# Side-chain choices in a minibinder for ribosome hibernation promoting factor

The target was ribosome hibernation promoting factor from Gammaproteobacteria.

Target sequence: MKINVQTHHVSITEDSRKEIEGKFDKVASHFPQLISCDIIITKEHGEHEVEIFTNYEGVRVSAKSNNDVMYPAIAGALKKLEAGLRNRKGQLKSDLHEKPTSTKPEIASDIIQEMKLV

Starting binder sequence: SEIRRRAREAAEEAERNGLSEKEVFRIASRFLKEVVKNGGTRDDLELVFFIFDDFFDDDDSELMRAFEREFKRVLRRS

Predicted starting complex, target first:
């Protein structure tokens, strides 16, 4: 997975960048469809805001966390992103589950016929 | 650094052994104290936090909040 880190008013070392990327790759192992994540770290007035953006199955998923220390802000944002990805994955499973036990083909056919009477 | 390597090894062992959040909290807190005692860097403290954070699944966890509080306390003293 490609990880892009942007910083505003804060710097990170290459070692820190690698550790951040490693942590995100661990999350990506549960979501192999992820191609890239954009991480934006901004420091303003002693506060760090971390925003993460990704695309999962054609849907943008994002998370944001604020903390006076940078690494808790990154960790918090990533946990929220992971929760959002799990939630989206559950929605996709529901949409793709075919619902064969809850939807009878005969009932669906009747509904289609009624719509044609419009 | 040596402390970073030892922390990674401890975290890997904790994962293999399926240690509880409570057990991991004690290990991580020891590593934080050790970094300070040995004159470790801020990067070392932050990486110890990052390494062990994975064991706390829930932001609402009392142990996660305690760990973050301990980390911040140690960080501001260093």
């Amino acid at each position: 997975m490609k990880i892009n880190v942007q910083t505003h008013h804060v710097s990170i070392t290459e070692d820190s960048r690698k550790e951040i990327e490693g942590k995100f790759d661990k999350v990506a192992s549960h979501f192999p469809q992820l191609i890239s994540c954009d991480i934006i770290i901004t420091k303003e007035h002693g506060e760090h805001e971390v925003e993460i953006f990704t695309n999962y199955e054609g849907v943008r998923v994002s998370a944001k966390s604020n903390n006076d220390v940078m690494y808790p802000a990154i960790a918090g944002a990533l946990k929220k992103l992971e929760a959002g990805l799990r939630n989206r994955k559950g929605q996709l499973k529901s949409d793709l589950h075919e619902k064969p036990t809850s939807t009878k083909p005969e009932i669906a056919s009747d509904i289609i016929q009624e719509m044609k009477l419009v | 650094s040596e402390i970073r390597r030892r922390a990674r090894e401890a975290a890997e062992e904790a994962e293999r052994n399926g240690l509880s959040e409570k057990e991991v909290f004690r290990i991580a807190s020891r590593f934080l104290k050790e970094v300070v005692k040995n004159g470790g860097t801020r990067d070392d403290l932050e990486l110890v936090f990052f390494i062990f954070d994975d064991f706390f699944d829930d932001d609402d966890s009392e142990l996660m909040r305690a760990f973050e509080r301990e980390f911040k306390r140690v960080l501001r003293r260093s």

All structures and binding effects described here were inferred by computation, and none was measured.

## Helix 3, the following loop and the start of helix 4

The first variant modeled was L to V at position 47 with D to S at position 58, and it appeared to enhance binding greatly. On binder helix 3, leucine had rested against target E19, and the shorter valine kept that contact. In the loop, binder D58 had no lasting partner, whereas serine just grazed target K79. Binder D53 also gained a backbone hydrogen bond with K79.

A compact side chain may have fitted better beside E19, or removing a charge from the acidic loop may have helped it settle. Neither substitution was tried alone, so neither could take the credit. Both were carried forward in the running best.

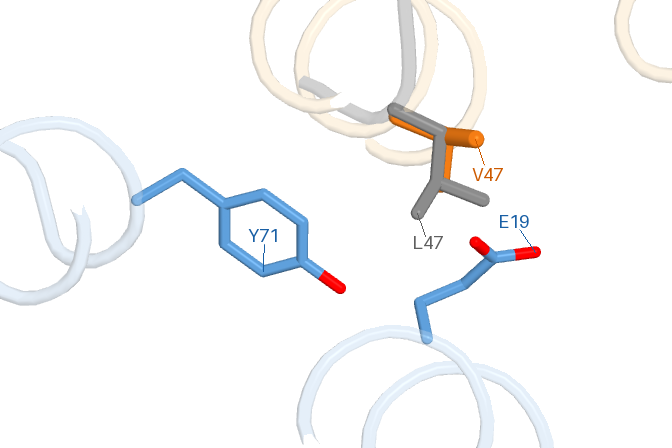
L to V at position 47 near target E19 and Y71, with the old binder laid onto the new pose, the old side chain gray, the new one orange and target residues blue. Here and below, any dashes link polar atoms that lie close in one sampled model; a bond that most other predictions lack is treated as absent in the text.

It seemed that E to M at position 62 left predicted affinity about where it was. Neither side chain made a steady target contact from this spot on binder helix 4, which probably explained why trading a charge for a hydrophobic group mattered so little. The substitution was not kept.

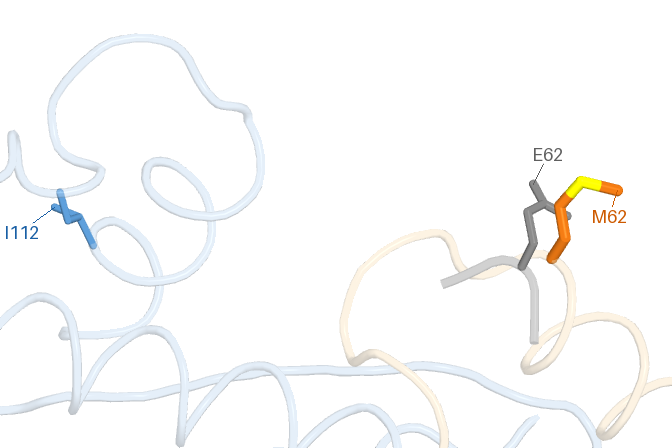
E to M at position 62, shown with target I112.

If I had to sum up the prediction for F to G at position 50 with F to Y at position 56, it'd be much worse. Binder F50 had nestled against target K23, Y71, I74 and A75 and made a backbone hydrogen bond with K23, while binder F56 had one with target K79. The variant could not be placed reliably on the target and was dropped. Glycine removes the ring and favors a helix poorly, making it my main suspect, though the tyrosine could have contributed.

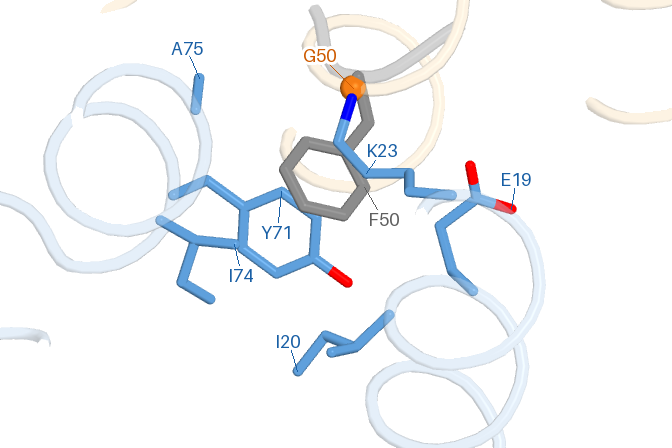
F to G at position 50 among target E19, I20, K23, Y71, I74 and A75.

For F to I at position 56 with E to I at position 62, the computed consequence was that binding worsened sharply. No dependable pose emerged, so the fate of the loop's backbone hydrogen bond with target K79 was unknown. Position 62 had already tolerated methionine, which pointed tentatively to position 56, where a beta-branched side chain might have changed the loop's shape. The running best stayed as it was.

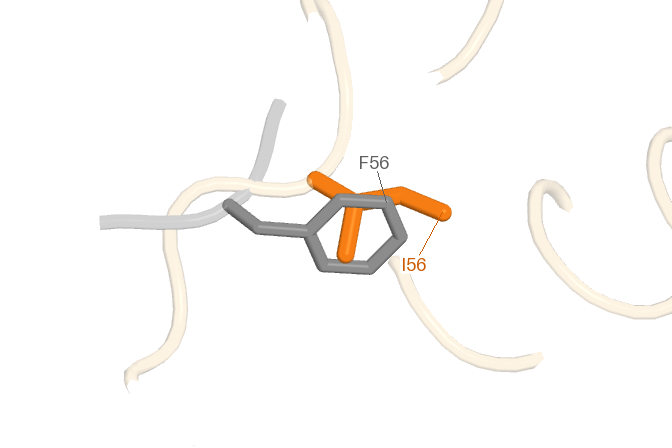
F to I at position 56, with no target residue near enough to draw.

Modeled next was L to S at position 63 with A to L at position 66, which appeared to impair binding. Neither helix 4 position held a steady target contact before or after, so the contacts did not explain the loss. Altered packing within the binder was one possibility. The pair was discarded.

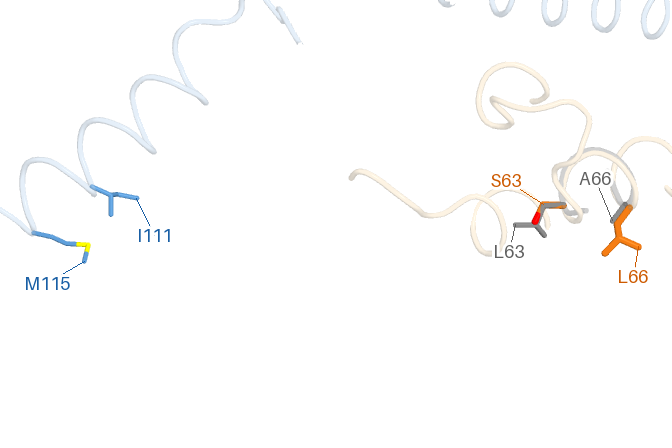
L to S at position 63 and A to L at position 66, shown with target I111 and M115.

## Around the target's lysines and its N67 to P72 stretch

D to A at position 53 seemed to leave predicted affinity far lower. From binder helix 3, the aspartate had formed salt bridges with target K23 and K79. Alanine kept the backbone hydrogen bond with K79 but had no charge to offer the lysines. Binder I51 gained a backbone hydrogen bond with target K23, and binder D54 leaned on that lysine, without making up the difference. The carboxylate therefore looked important, and D53 stayed.

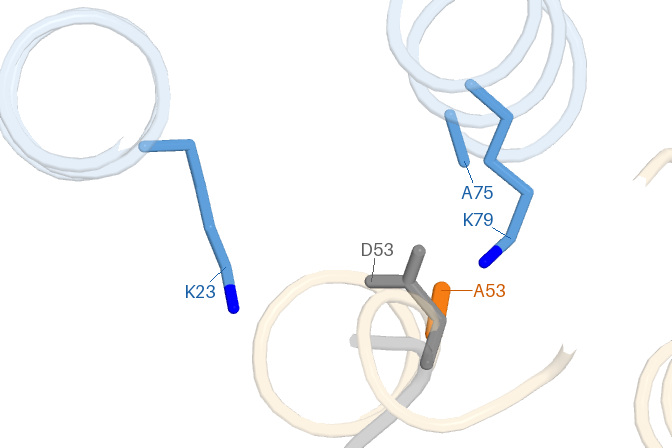
D to A at position 53 beside target K23, A75 and K79.

My word for K to A at position 22 with L to Y at position 63, as modeled, would be neutral. These positions, on binder helices 2 and 4, had no persistent target contact in either design, and neither substitution was adopted. Position 63 evidently did not need leucine specifically, although it may still have preferred something bulky.

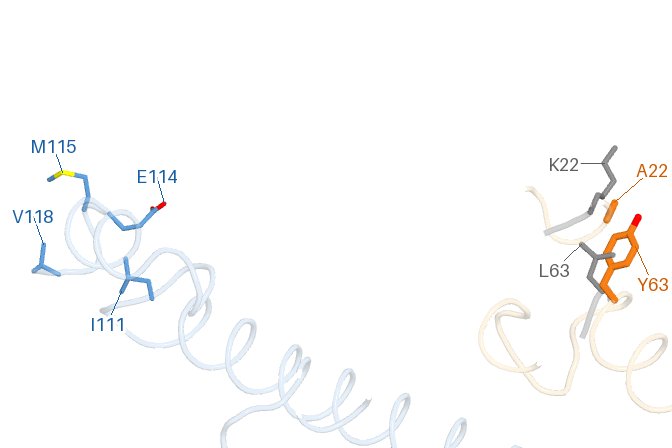
K to A at position 22 and L to Y at position 63, shown with target I111, E114, M115 and V118.

With F to Y at position 71 and K to H at position 72, predicted binding worsened. On helix 4, binder F71 had covered target V69 and P72, but the tyrosine retained only V69. Binder K72 had made a hydrogen bond to target N67 and a salt bridge with target D68. Histidine, shorter and mostly uncharged, held neither.

The pose also shifted. Binder V47, M64 and F67 picked up packing with target Y71, P72 and V69, respectively, while binder E68 lost its hydrogen bond to target N67. Either substitution could have driven the loss, and both were left behind.

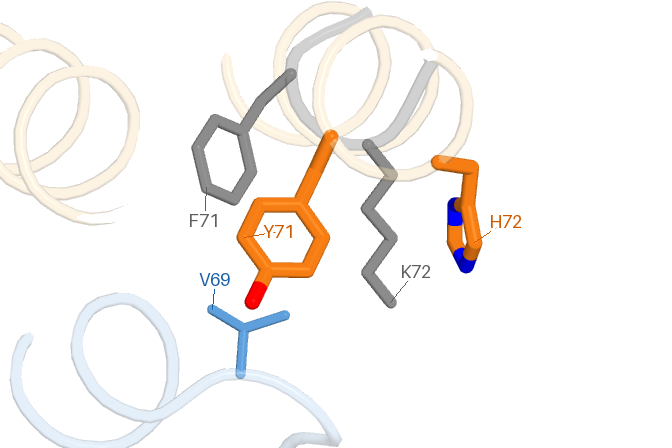
F to Y at position 71 and K to H at position 72 near target V69, with the old binder laid onto the new pose.

What was modeled in the next case was K to Y at position 72 alone, and it appeared to impair binding severely. Tyrosine still formed a hydrogen bond to target N67 and lay against target V69, but the salt bridge with target D68 was gone. Binder E68 again lost its bond to N67, while binder V47 gained contact with target Y71. I inferred that this site favored a positive charge, which a neutral ring could not replace. The running best kept its lysine.

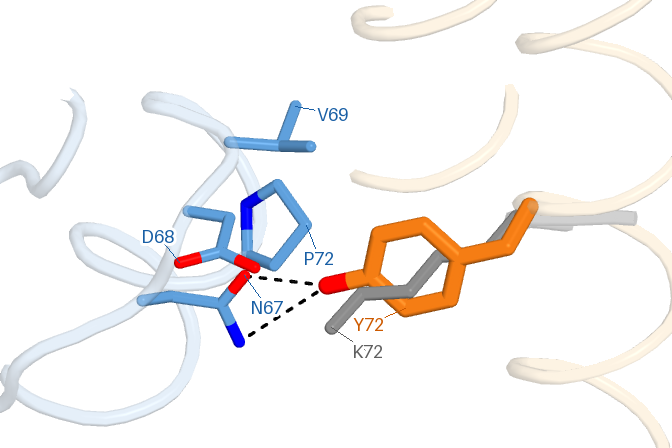
K to Y at position 72 beside target N67, D68, V69 and P72.

It seemed that D to N at position 53 left computed affinity much lower. Asparagine is nearly the size of aspartate but uncharged, which made this a cleaner test of charge than alanine. It only brushed target A75 and K79, losing the salt bridges to K23 and K79 along with the backbone hydrogen bond. A new hydrogen bond from binder D43 to target T13 and packing of binder D54 against K23 did not compensate. Shape alone was apparently insufficient, and the variant was set aside.

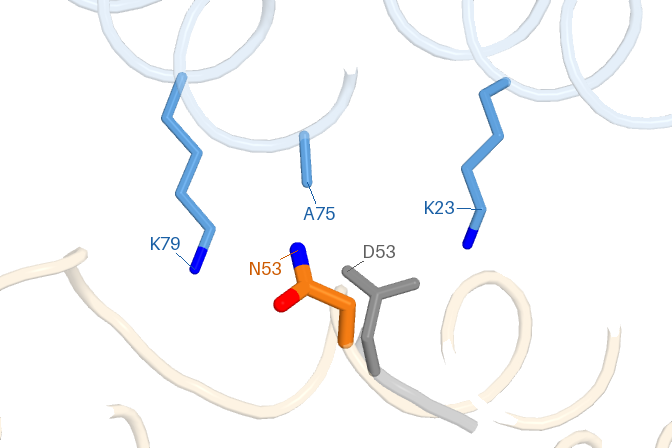
D to N at position 53 beside target K23, A75 and K79.

## Along helix 3 and on the neighboring helices

In a word, the prediction for V to R at position 47 was worse. Valine had simply sat against target E19. Arginine formed salt bridges with target D15 and E19, made hydrogen bonds to target S16 and Y71, and pressed against D15 and Y71.

Those richer contacts did not explain the result. Possibly the cost of ordering a long, charged side chain and stripping away its water exceeded what they returned. V47 was retained, a useful reminder that added contacts need not improve a design.

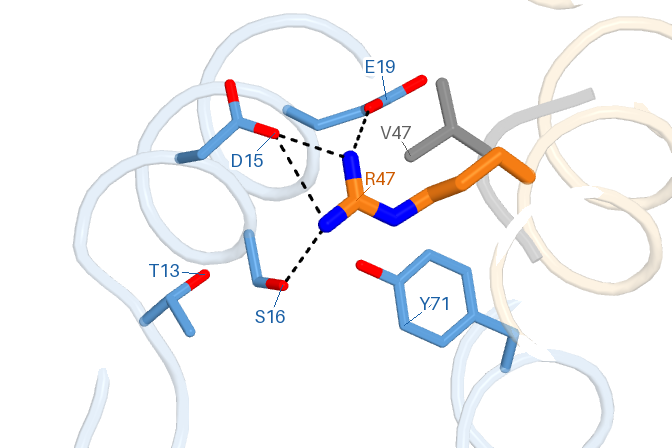
V to R at position 47 among target T13, D15, S16, E19 and Y71.

For K to M at position 22 with E to W at position 62, predicted binding roughly held. Neither binder position engaged the target steadily, even with a side chain as large as tryptophan. Extra hydrophobic surface presumably offered little without a partner to cover it, and the running best did not change.

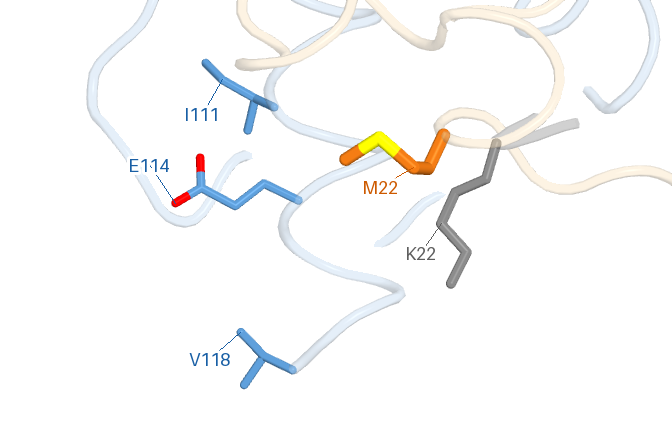
K to M at position 22, shown with target I111, E114 and V118.

The model of F to V at position 50 with M to K at position 64 suggested greatly impaired binding. Valine was probably too short to fill the space that binder F50 had occupied among target K23, Y71, I74 and A75. Binder M64 on helix 4 had touched target K79, so lysine there could also have brought like charges together. No trustworthy pose was available to check either idea, and the pair was rejected.

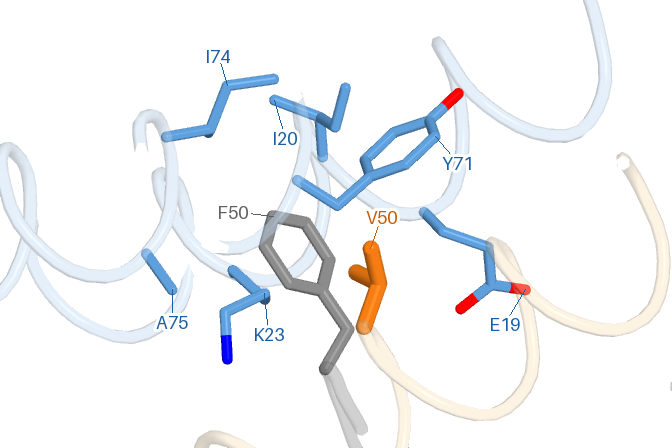
F to V at position 50 among target E19, I20, K23, Y71, I74 and A75.

D to E at position 53 with E to M at position 62 seemed to leave predicted affinity lower. Glutamate preserved the salt bridges with target K23 and K79 and the backbone hydrogen bond with K79, and it added packing against target K23 and A75. Binder M62 again had no steady partner and had been neutral alone, so glutamate was the likelier cause. The contacts showed no obvious defect, but its extra methylene may have strained the fit. This variant cost less than those that removed the charge at position 53, yet it was not kept either.

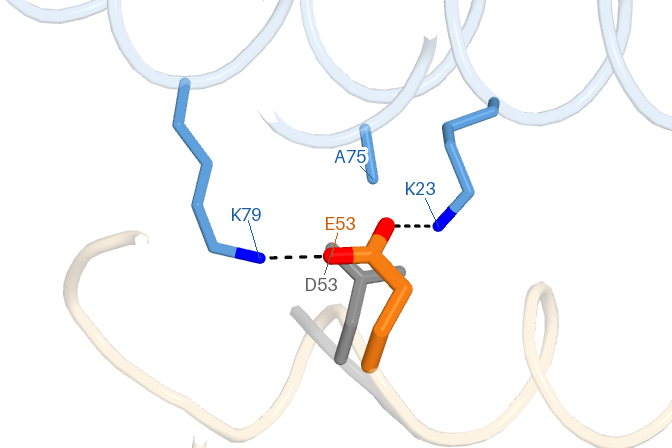
D to E at position 53 beside target K23, A75 and K79.

## The start of helix 3 and target Y71

If I had to sum up D to V at position 43 with F to P at position 49, the computed verdict would be far worse. Binder D43 had no stable target contact, whereas binder F49 had lain across target Y71 and P72. The variant's placement was too uncertain to interpret. Proline removes the aromatic surface and interrupts a helix's hydrogen bonding, so it was the more plausible culprit, though it was never tried alone. Neither substitution went forward.

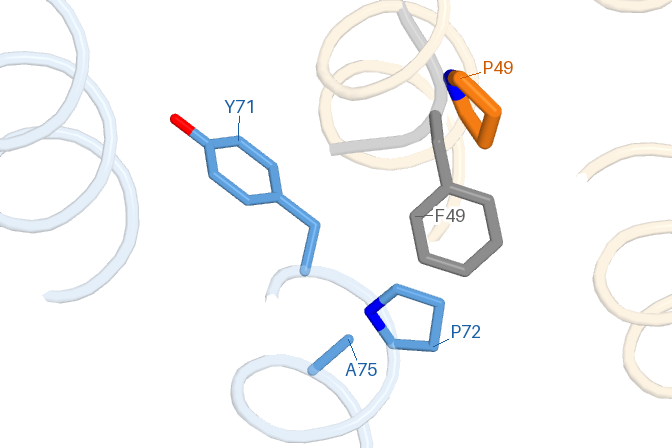
F to P at position 49 near target Y71, P72 and A75, with the variant laid onto the earlier design's pose.

For E to Q at position 46, the predicted consequence was that binding improved greatly. Glutamate had rested against target Y71. Glutamine kept that packing and added a hydrogen bond to the Y71 backbone. Its amide has similar reach, can donate as well as accept hydrogen bonds, and is cheaper to bury than a carboxylate, any of which may have helped. The gain came even though binder D43 now sat near the like charge of target D15. This variant became the running best.

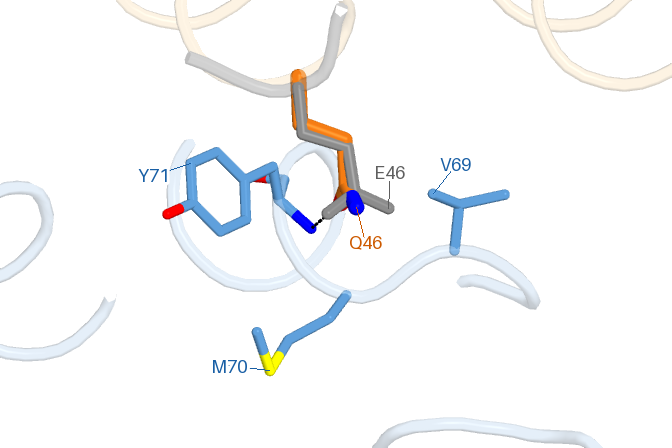
E to Q at position 46 beside target V69, M70 and Y71.

Modeled on that background was Q to I at position 46, and it appeared to impair binding. Isoleucine still touched target Y71, but its side chain could not form the hydrogen bond to the backbone. Elsewhere, binder F49, D59 and E68 gained packing with target A75, G76 and P72, respectively. Meanwhile, binder R4 lost its salt bridge with target D15, and binder F49 and F50 lost contact with target Y71 and I74, respectively. Removing the original charge was apparently not the whole benefit of glutamine, which stayed in place.

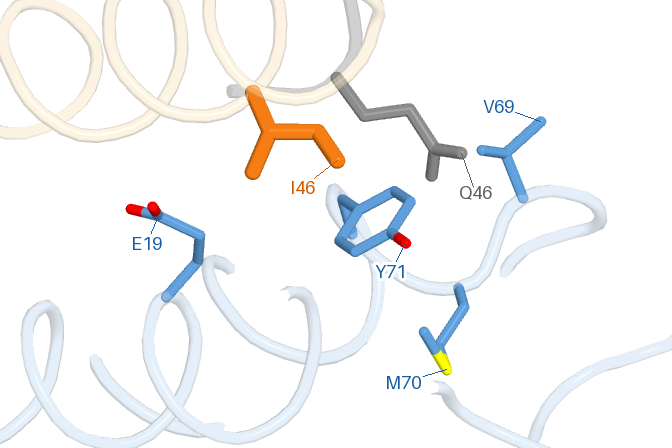
Q to I at position 46, shown with target E19, V69, M70 and Y71.

## The whole interface

The best design overall combined E to Q at position 46, L to V at position 47 and D to S at position 58. It was predicted to bind far better than the start, with a confidently modeled interface.

Final binder sequence: SEIRRRAREAAEEAERNGLSEKEVFRIASRFLKEVVKNGGTRDDLQVVFFIFDDFFDSDDSELMRAFEREFKRVLRRS

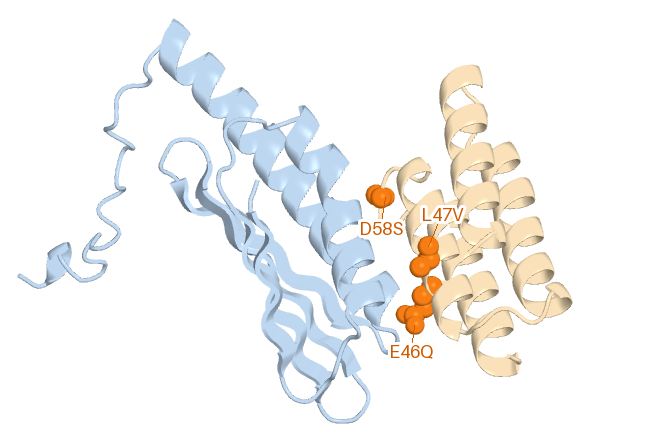
The final complex, with the target pale blue, the binder pale orange and the side chains that differ from the start as orange spheres.

The predictions favored an aromatic center, with binder F49 against target Y71 and P72, binder F50 among target E19, I20, K23, Y71 and I74, and binder F71 over target V69 and P72, supported by binder L75 on V69. Every variant that replaced one of these phenylalanines, or F56 in the loop, fared worse, although each carried another substitution too.

Around that center, the models favored closely matched polar groups. The clearest were aspartate at binder position 53 between target K23 and K79, lysine at position 72 for target N67 and D68, and glutamine at position 46 for the backbone of target Y71. Compact valine suited position 47. Binder R4 and R8 also paired with the target's acidic D15 and E19 patch, and binder D54 with target K23 and K26, though these positions were never varied.

The predictions argued against neutralizing binder positions 53 or 72, putting arginine at 47 or isoleucine at 46, and, less certainly, lengthening 53, shrinking 50, placing proline at 49 or combining serine at 63 with leucine at 66. Hydrophobic side chains at positions 22 and 62 brought no predicted gain.